Designing a minibinder against the Res toxin

Our target is Res, a toxin from Pseudomonas putida. The site combines a largely hydrophobic helix, the stretch of chain that follows it, and a segment near the end of the sequence.

Target sequence: MILWRISAYADLSGTGGLRVSGRWHQAGRPVVYAATSPPGAMLEVLVHLEIDPEDFPTTMRLLRIELPDTVSQAQLPALQPGWSAQPELTRTLGNRFLDDCSALLLPVPSAIMPSTTNYLFNPRHPQAQSAKIQVEDFTPDSRLF

Our starting design is a three-helix minibinder of 68 residues: SAEERRRLFIRWIGWMFALLIEMGVEGFNEEGARRILRDRKLSPELIEEIIERAREFLARLRAESASQ

Modelled complex:
């Protein structure tokens, strides 16, 4: 399976999750948020990160993350309407996934495009080492598709 | 330098908006881009620079498609 992430670094350590909370985790946990497509990854950068221009990285990379189709996946319980406005709920569910560490991936709905699936990737899970990263061409003026 | 990072920010954000608009991502247009940038508390001046850069990139993408 192929996942996509835009990052300044070509690794899946997820150490930013130790310092900064996201929709699906509270700070203190390594985690990688990944999308199923390059457009999905772009949208995640644009809507989820508070990036000051002075702190903008000098490089940005589009990571193609290849995983065996056999990697373990957890599942969320059914979510009620309005879940995207309830960070306490979504963080509790993601924290449990990361802390349990029983699976590599957690499929989560996109708050931006509800019919689309994103993934939490747990860097602490043993299967994390099966990931292969390719850096794709991603510069202004490049055509992704 | 801080000025170099600001130029990179404008270029990259503008490029990503242009790509998303051209690919027809639902609900993603120039006004949607402005809303996202306002929610991030960016100054009106910076927002306009980003939108103008996105327009330049979008025009280039459309010209390239027309030549195919």
């Amino acid at each position: 399976m192929i996942l996509w992430r835009i990052s300044a670094y070509a690794d899946l350590s997820g150490t930013g999750g130790l310092r900064v909370s996201g929709r699906w985790h509270q700070a203190g946990r390594p985690v990688v948020y990944a999308a199923t497509s390059p457009p999905g990854a772009m949208l995640e950068v644009l809507v989820h990160l508070e990036i000051d221009p002075e702190d903008f990285p000098t490089t940005m990379r589009l990571l193609r993350i290849e995983l065996p189709d056999t990697v373990s996946q957890a599942q969320l319980p059914a979510l009620q309407p309005g879940w995207s406005a309830q960070p306490e709920l979504t963080r509790t569910l993601g924290n449990r996934f990361l802390d349990d560490c029983s699976a590599l991936l957690l499929p989560v709905p996109s708050a931006i495009m509800p019919s689309t699936t994103n993934y939490l990737f747990n860097p602490r899970h043993p299967q994390a080492q099966s990931a292969k990263i390719q850096v794709e061409d991603f510069t202004p003026d490049s055509r992704l598709f | 330098s801080a000025e170099e990072r600001r130029r990179l920010f404008i270029r990259w954000i503008g490029w990503m908006f242009a790509l998303l608009i051209e690919m027809g991502v639902e609900g993603f247009n120039e006004e949607g881009a402005r809303r996202i940038l306002r929610d991030r508390k960016l100054s009106p001046e910076l927002i306009e620079e980003i939108i103008e850069r996105a327009r330049e990139f979008l025009a280039r993408l459309r010209a390239e498609s027309a030549s195919q």

The binder's first helix lies against target Met42, Leu46, Phe56 and Phe138 through Pro140, with support from the other two. All structures and changes in binding here are predicted by computation, not measured. Edits always refer to the binder, and each variant is built on and compared with the working design, our best so far.

1. We begin with L8R. Binder Leu8, in the first helix, rests against target Phe56 and Thr58. Predicted affinity is essentially unaltered, so the working design stays. The arginine still touches Thr58 and hydrogen-bonds to the target backbone at Phe56 and Pro57. However, binder Arg5 trades its bond to Phe56 for one to target Glu54, so the rearrangement may bring little net gain.

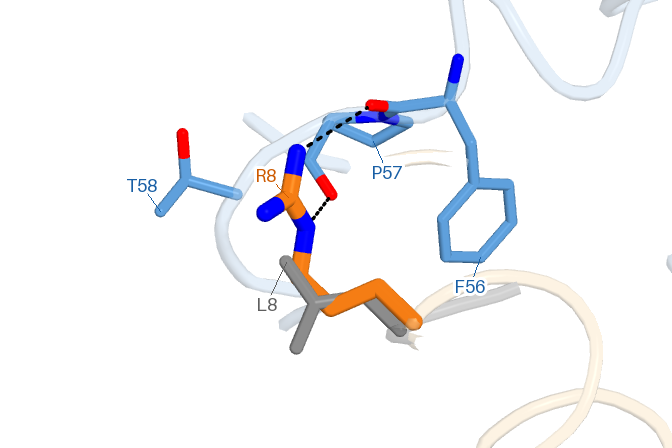
L8R beside target Phe56, Pro57 and Thr58, with the old side chain gray, the new one orange and target residues blue. Each close-up shows one of several predicted models, with close polar atoms joined by dashes; a bond that most other predictions lack is treated as absent in the text.

2. Now we pair L8R with R11T, where binder Arg11 touches target Pro140. For this variant, binding probably improves, and both edits enter the working design. Arg8 bonds to the backbone of target Pro57, and Thr11 keeps the Pro140 contact. Since L8R alone changes little, R11T appears to make the difference, at least alongside Arg8. A compact side chain may meet the proline with less flexibility to give up.

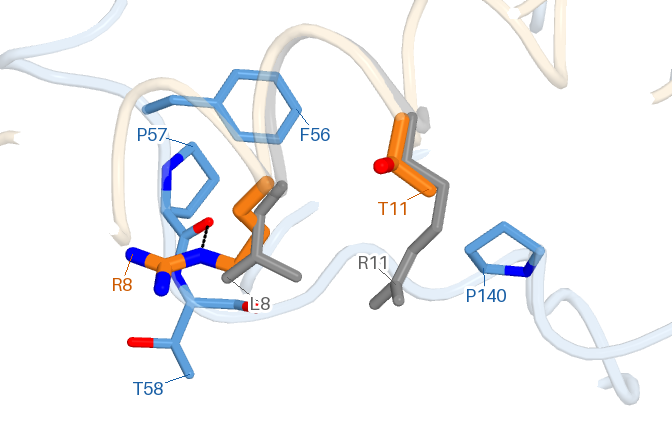
L8R and R11T with target Phe56, Pro57, Thr58 and Pro140.

3. Take I13M with L61Q. Binder Ile13 touches target Leu46, while Leu61, in the binder's third helix, has no lasting partner on the target. Following these edits, predicted binding is about unchanged, and neither is kept. Met13 preserves the Leu46 contact and Gln61 stays off the interface, which suggests a roughly even exchange.

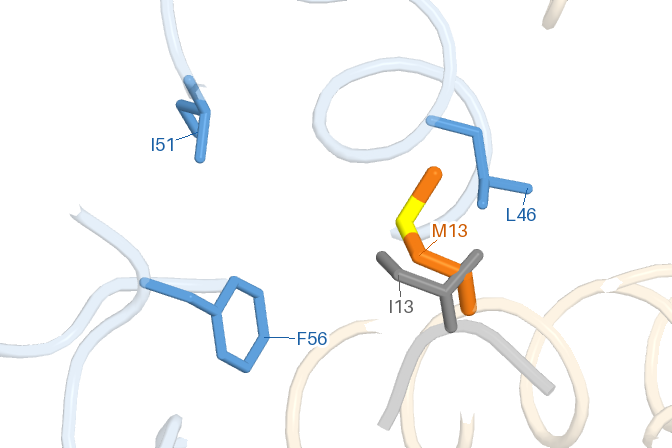
I13M with target Leu46, Ile51 and Phe56.

4. E26G removes a binder loop side chain that makes no regular contact with the target. Here's the prediction: it binds about the same, so we leave it out. Glycine finds no partner either, and the small shifts around target Pro140 and Phe145 seem to balance.

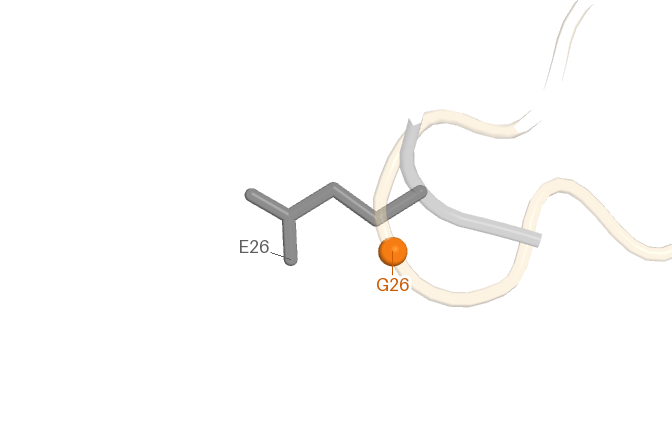
E26G, with no target residue close enough to draw.

5. T11W puts a large ring system where binder Thr11 meets target Pro140. Predicted affinity is compromised, and threonine stays. Trp11 reaches target Thr139 as well as Pro140, but binder Trp12 and Phe57 both lose that proline. The extra bulk may crowd out its neighbours.

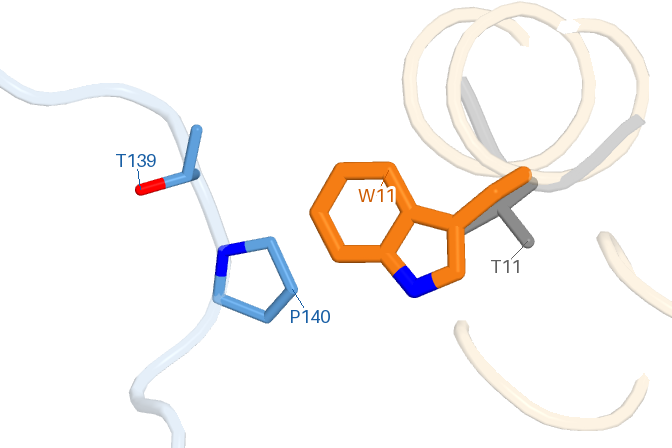
T11W with target Thr139 and Pro140.

6. W15N replaces binder Trp15, which stretches from the first helix across target Phe138, Thr139 and Pro140. For this variant, binding probably deteriorates, so we keep tryptophan. Asn15 reaches only Pro140. A small polar amide presumably cannot cover the surface that the broad indole ring buries.

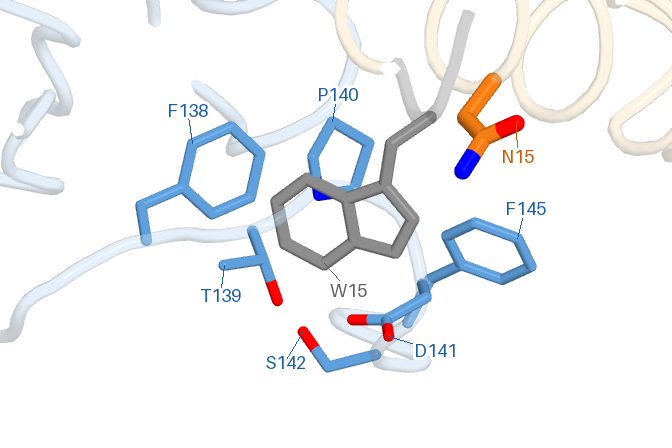
W15N with target Phe138 through Ser142, and Phe145.

7. W12Q and W15F change both of the binder's tryptophans. Each touches target Phe138 through Pro140, and Trp12 also reaches target Phe56 and Met60. Following these edits, the modelled complex shows impaired binding, and neither is kept. Gln12 loses Thr139 and Pro140, while Phe15 holds only Pro140. Reduced coverage is a likely cause, though we cannot divide the cost between the edits.

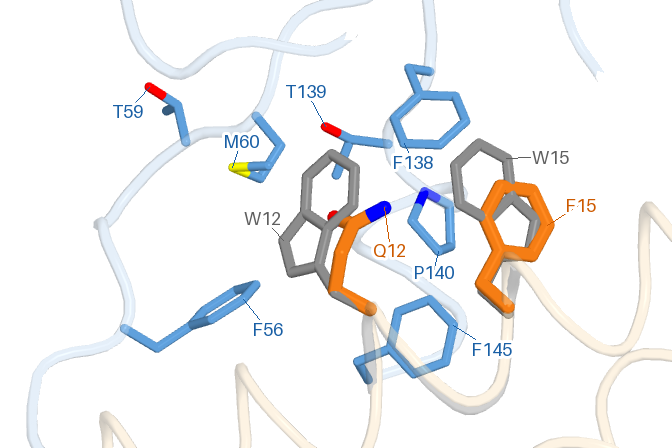
W12Q and W15F with target residues including Phe56, Met60, Phe138 and Pro140.

8. L61M returns to the third helix, where binder Leu61 makes no consistent target contact. Here's the deal: it is predicted to bind better, and Met61 joins the working design. Methionine has no stable target partner either. Elsewhere, binder Ile13 gains target Phe56 and binder Ile36 gains target Leu46. The effect may be indirect; the contacts do not really explain it.

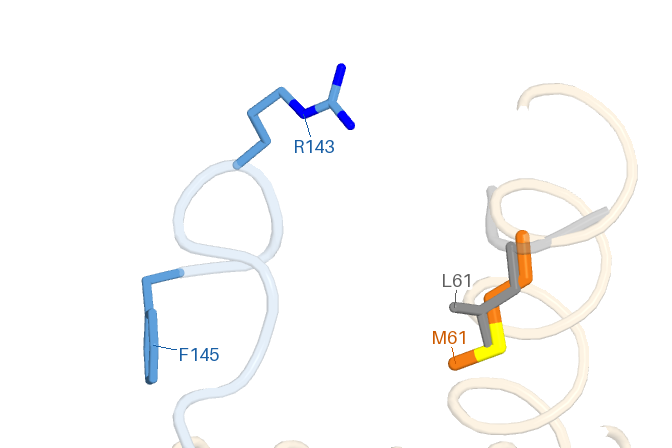
L61M with target Arg143 and Phe145.

9. W15Y offers a different aromatic where binder Trp15 covers target Phe138 through Pro140. Computed affinity is compromised, so Trp15 remains. Tyrosine keeps those partners and even adds a hydrogen bond to the Phe138 backbone. That bond apparently cannot make up for the size or shape of the indole.

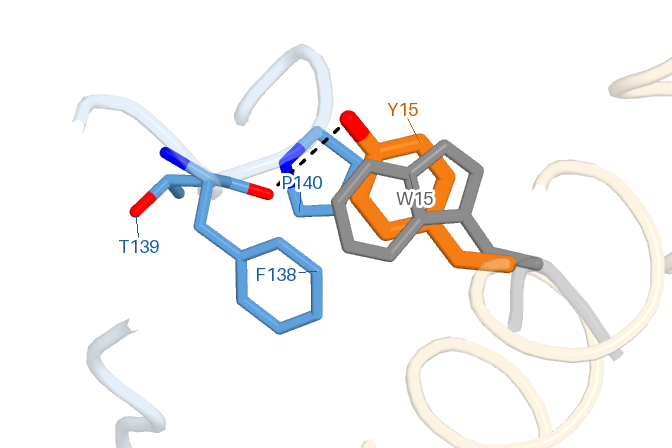
W15Y with target Phe138, Thr139 and Pro140.

10. Consider W12I. Binder Trp12 currently spans target Phe56, Thr59, Met60, Phe138 and Pro140. For this variant, predicted binding deteriorates sharply, and we discard it. Isoleucine retains only Phe56. Although hydrophobic, it seems too short to bridge these two stretches of the target as tryptophan does.

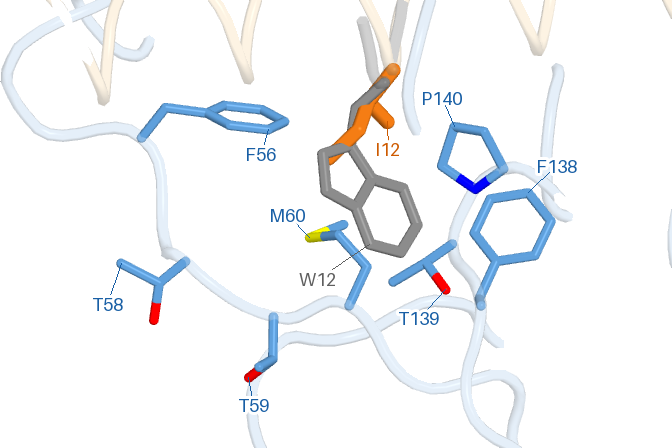
W12I with target residues including Phe56, Met60, Phe138 and Pro140.

11. Now W15F comes alone, replacing the binder tryptophan over target Phe138 through Pro140. Following this edit, the complex shows impaired predicted binding, and the working design stands. Phenylalanine touches the same residues, as tyrosine does. Together, these variants suggest that a single ring buries this patch less well than the indole.

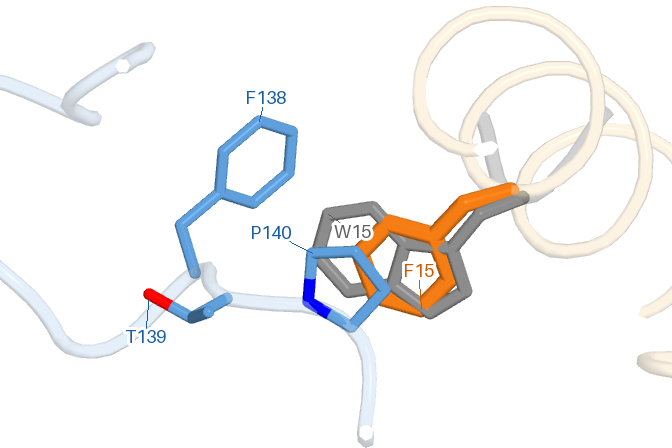
W15F with target Phe138, Thr139 and Pro140.

12. E26G and L42Y both lie in binder loops. Glu26 only grazes target Met113, and binder Leu42 has no settled contact. The prediction here is better binding, and we carry both forward. Gly26 remains peripheral, but Tyr42 lies against target Leu49 and hydrogen-bonds to the backbone of target Ile51. Since E26G alone is neutral in an earlier design, this new foothold is the likelier cause.

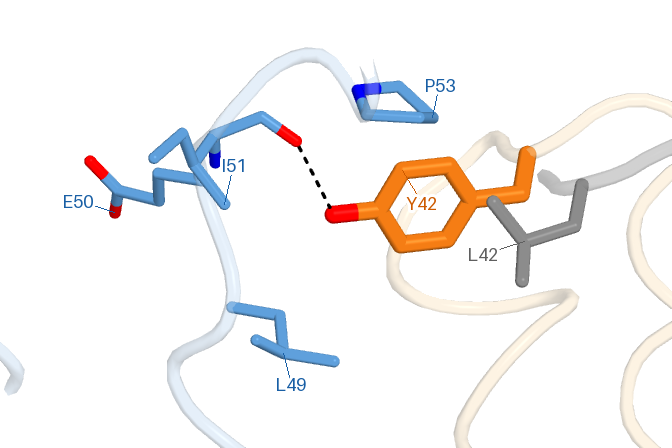
L42Y with target Leu49, Glu50, Ile51 and Pro53.

13. L20Y enlarges binder Leu20, which sits in the first helix among target Pro39, Met42 and Leu43. Predicted affinity is severely compromised, so leucine stays. Tyrosine bonds to the backbone of target Gly40 but loses Met42, and binder Trp12 loses target Thr59 and Met60. The ring may be too large for this spot, disturbing the fit farther along the helix.

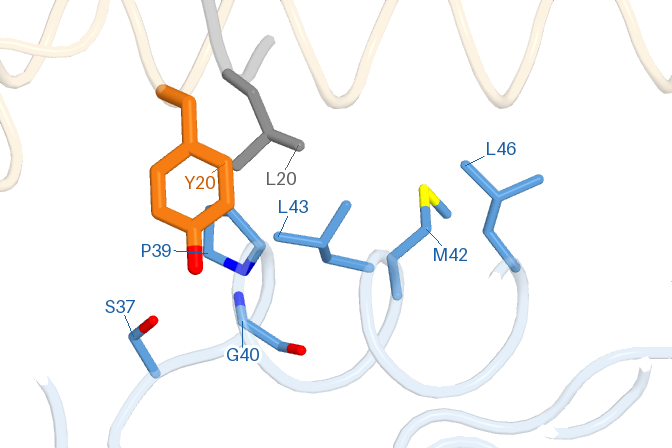
L20Y with target residues including Pro39, Gly40, Met42 and Leu43.

14. Next come F9L and R40I. Binder Phe9 touches target Leu49, Ile51, Pro53 and Phe56. Binder Arg40, in the second helix, bonds to the target backbone at Val47 and Leu49 and forms a salt bridge with Glu50. For this variant, binding probably deteriorates greatly, and neither edit is kept. Leu9 retains only Pro53 and Phe56, while Ile40 merely touches Leu49. Lost aromatic coverage and lost polar bonds could both contribute.

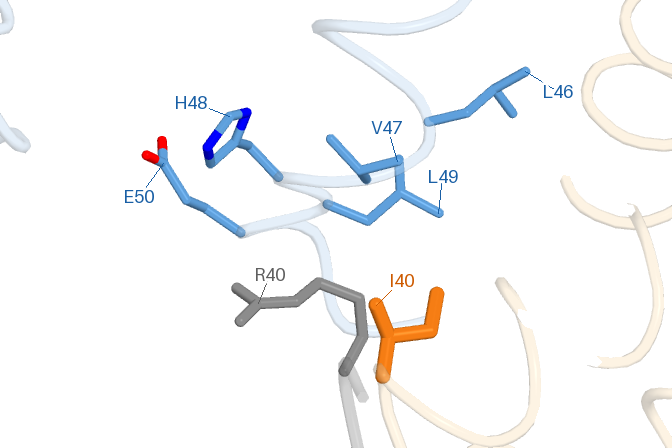
R40I with target Leu46 through Glu50.

15. L19V shortens binder Leu19, a first-helix contact for target Met42. Following this edit, modelled binding is slightly impaired, and we retain leucine. Valine keeps Met42 and adds target Phe145, but binder Leu20 loses Met42. That shift, or valine's weaker preference for helices, may explain the small cost.

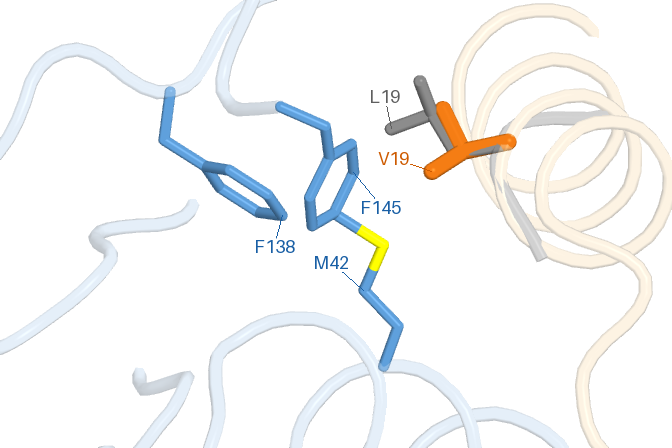
L19V with target Met42, Phe138 and Phe145.

16. We revisit W12I in the updated working design, where Trp12 touches target Phe56, Thr59, Met60 and Phe138 through Pro140. Here's the result: it is predicted to bind worse, and tryptophan stays. Isoleucine retains more partners this time but still loses Thr59 and Pro140, again suggesting insufficient reach.

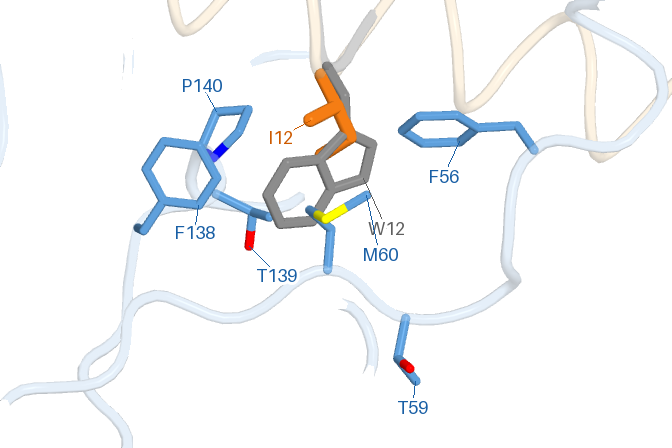
W12I with target Phe56, Thr59, Met60 and Phe138 through Pro140.

17. F28M changes a binder loop phenylalanine that leans on target Leu43. Predicted affinity is improved, and Met28 enters the working design. Methionine only brushes Leu43, while binder Tyr42 gains target Pro53. A flexible side chain might let the binder settle differently, but the local contact offers no clear explanation.

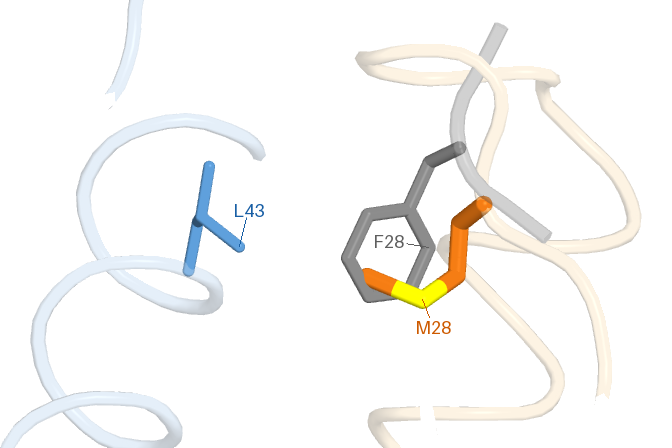
F28M with target Leu43.

18. Now take Y42R with R60K. Binder Tyr42 engages target Leu49, Ile51 and Pro53; binder Arg60, in the third helix, touches target Leu144 and Phe145. For this variant, binding probably deteriorates, so both edits are dropped. Arg42 bonds to the target backbone and pairs with target Asp52, but gives up tyrosine's nonpolar contacts. Lys60 pairs with target Asp141, yet sits near the like charge of target Arg143. Either drawback might outweigh the new salt bridges.

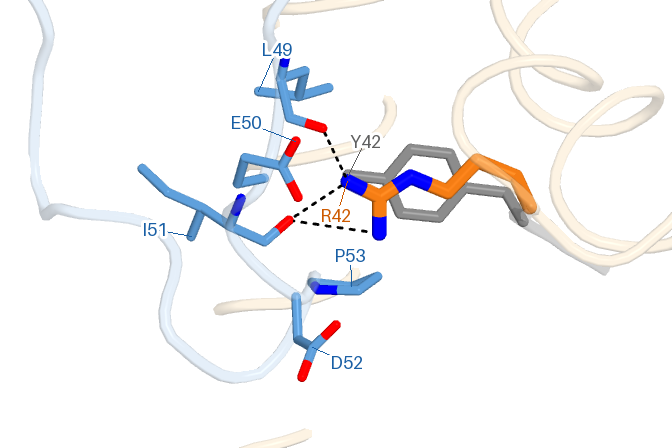
Y42R with target Leu49 through Pro53.

19. W12E comes with R40K. Binder Trp12 bridges the target's Phe56 and Phe138 regions, while binder Arg40 bonds to target Leu49 and Glu50. Following these edits, the modelled complex shows impaired binding, and neither is kept. Glu12 gains a backbone bond to target Met60 but loses Phe138 through Pro140. Lys40 stays against target His48 and Leu49 without arginine's hydrogen bond or salt bridge. Either loss could be responsible.

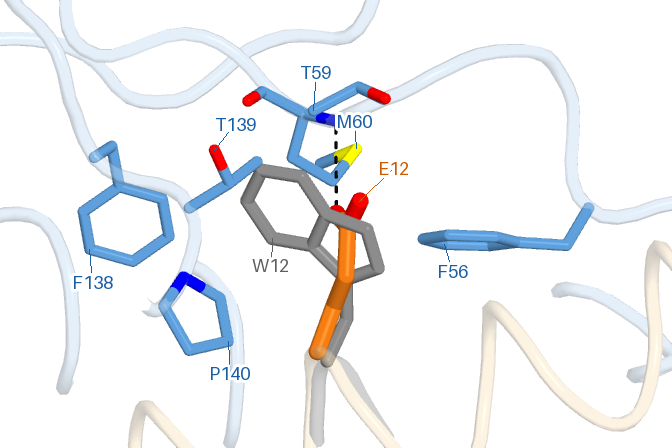
W12E with target Phe56, Thr59, Met60 and Phe138 through Pro140.

The best design overall is variant 17, carrying L8R, R11T, E26G, F28M, L42Y and L61M. It is predicted to bind far better than the start, and its interface is modelled with confidence.

Final sequence: SAEERRRRFITWIGWMFALLIEMGVGGMNEEGARRILRDRKYSPELIEEIIERAREFLARMRAESASQ

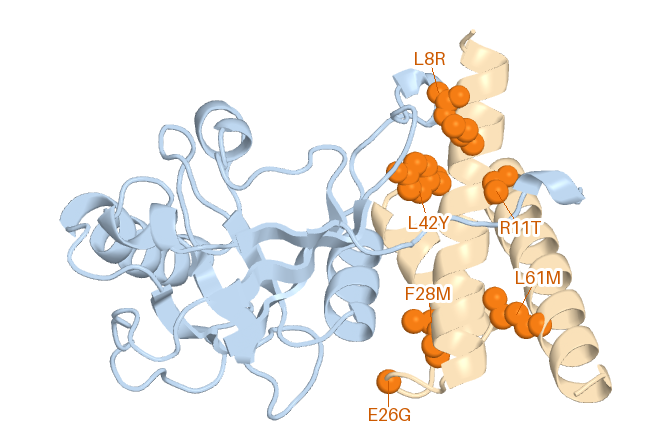
The whole final complex, with the target pale blue, the binder pale orange and side chains that differ from the start as orange spheres.

So what does this target want? The predictions favor tryptophan at binder positions 12 and 15, the first bridging target Phe56 and Met60 to the Phe138 segment, the second covering that segment. Around them, they favor compact threonine at binder position 11 and leucine at 20 and, more mildly, 19, against the target's hydrophobic helix.

Along target Leu49 through Pro53, the predictions favor the binder's aromatic Phe9 and Tyr42, with Arg40 supplying a backbone bond and a salt bridge, though this evidence comes from paired edits. They also favor methionine at binder positions 28 and 61, for unclear reasons. They argue against large rings at 11 or 20, smaller replacements for either tryptophan, and giving up a good nonpolar fit to gain a hydrogen bond or charge pair.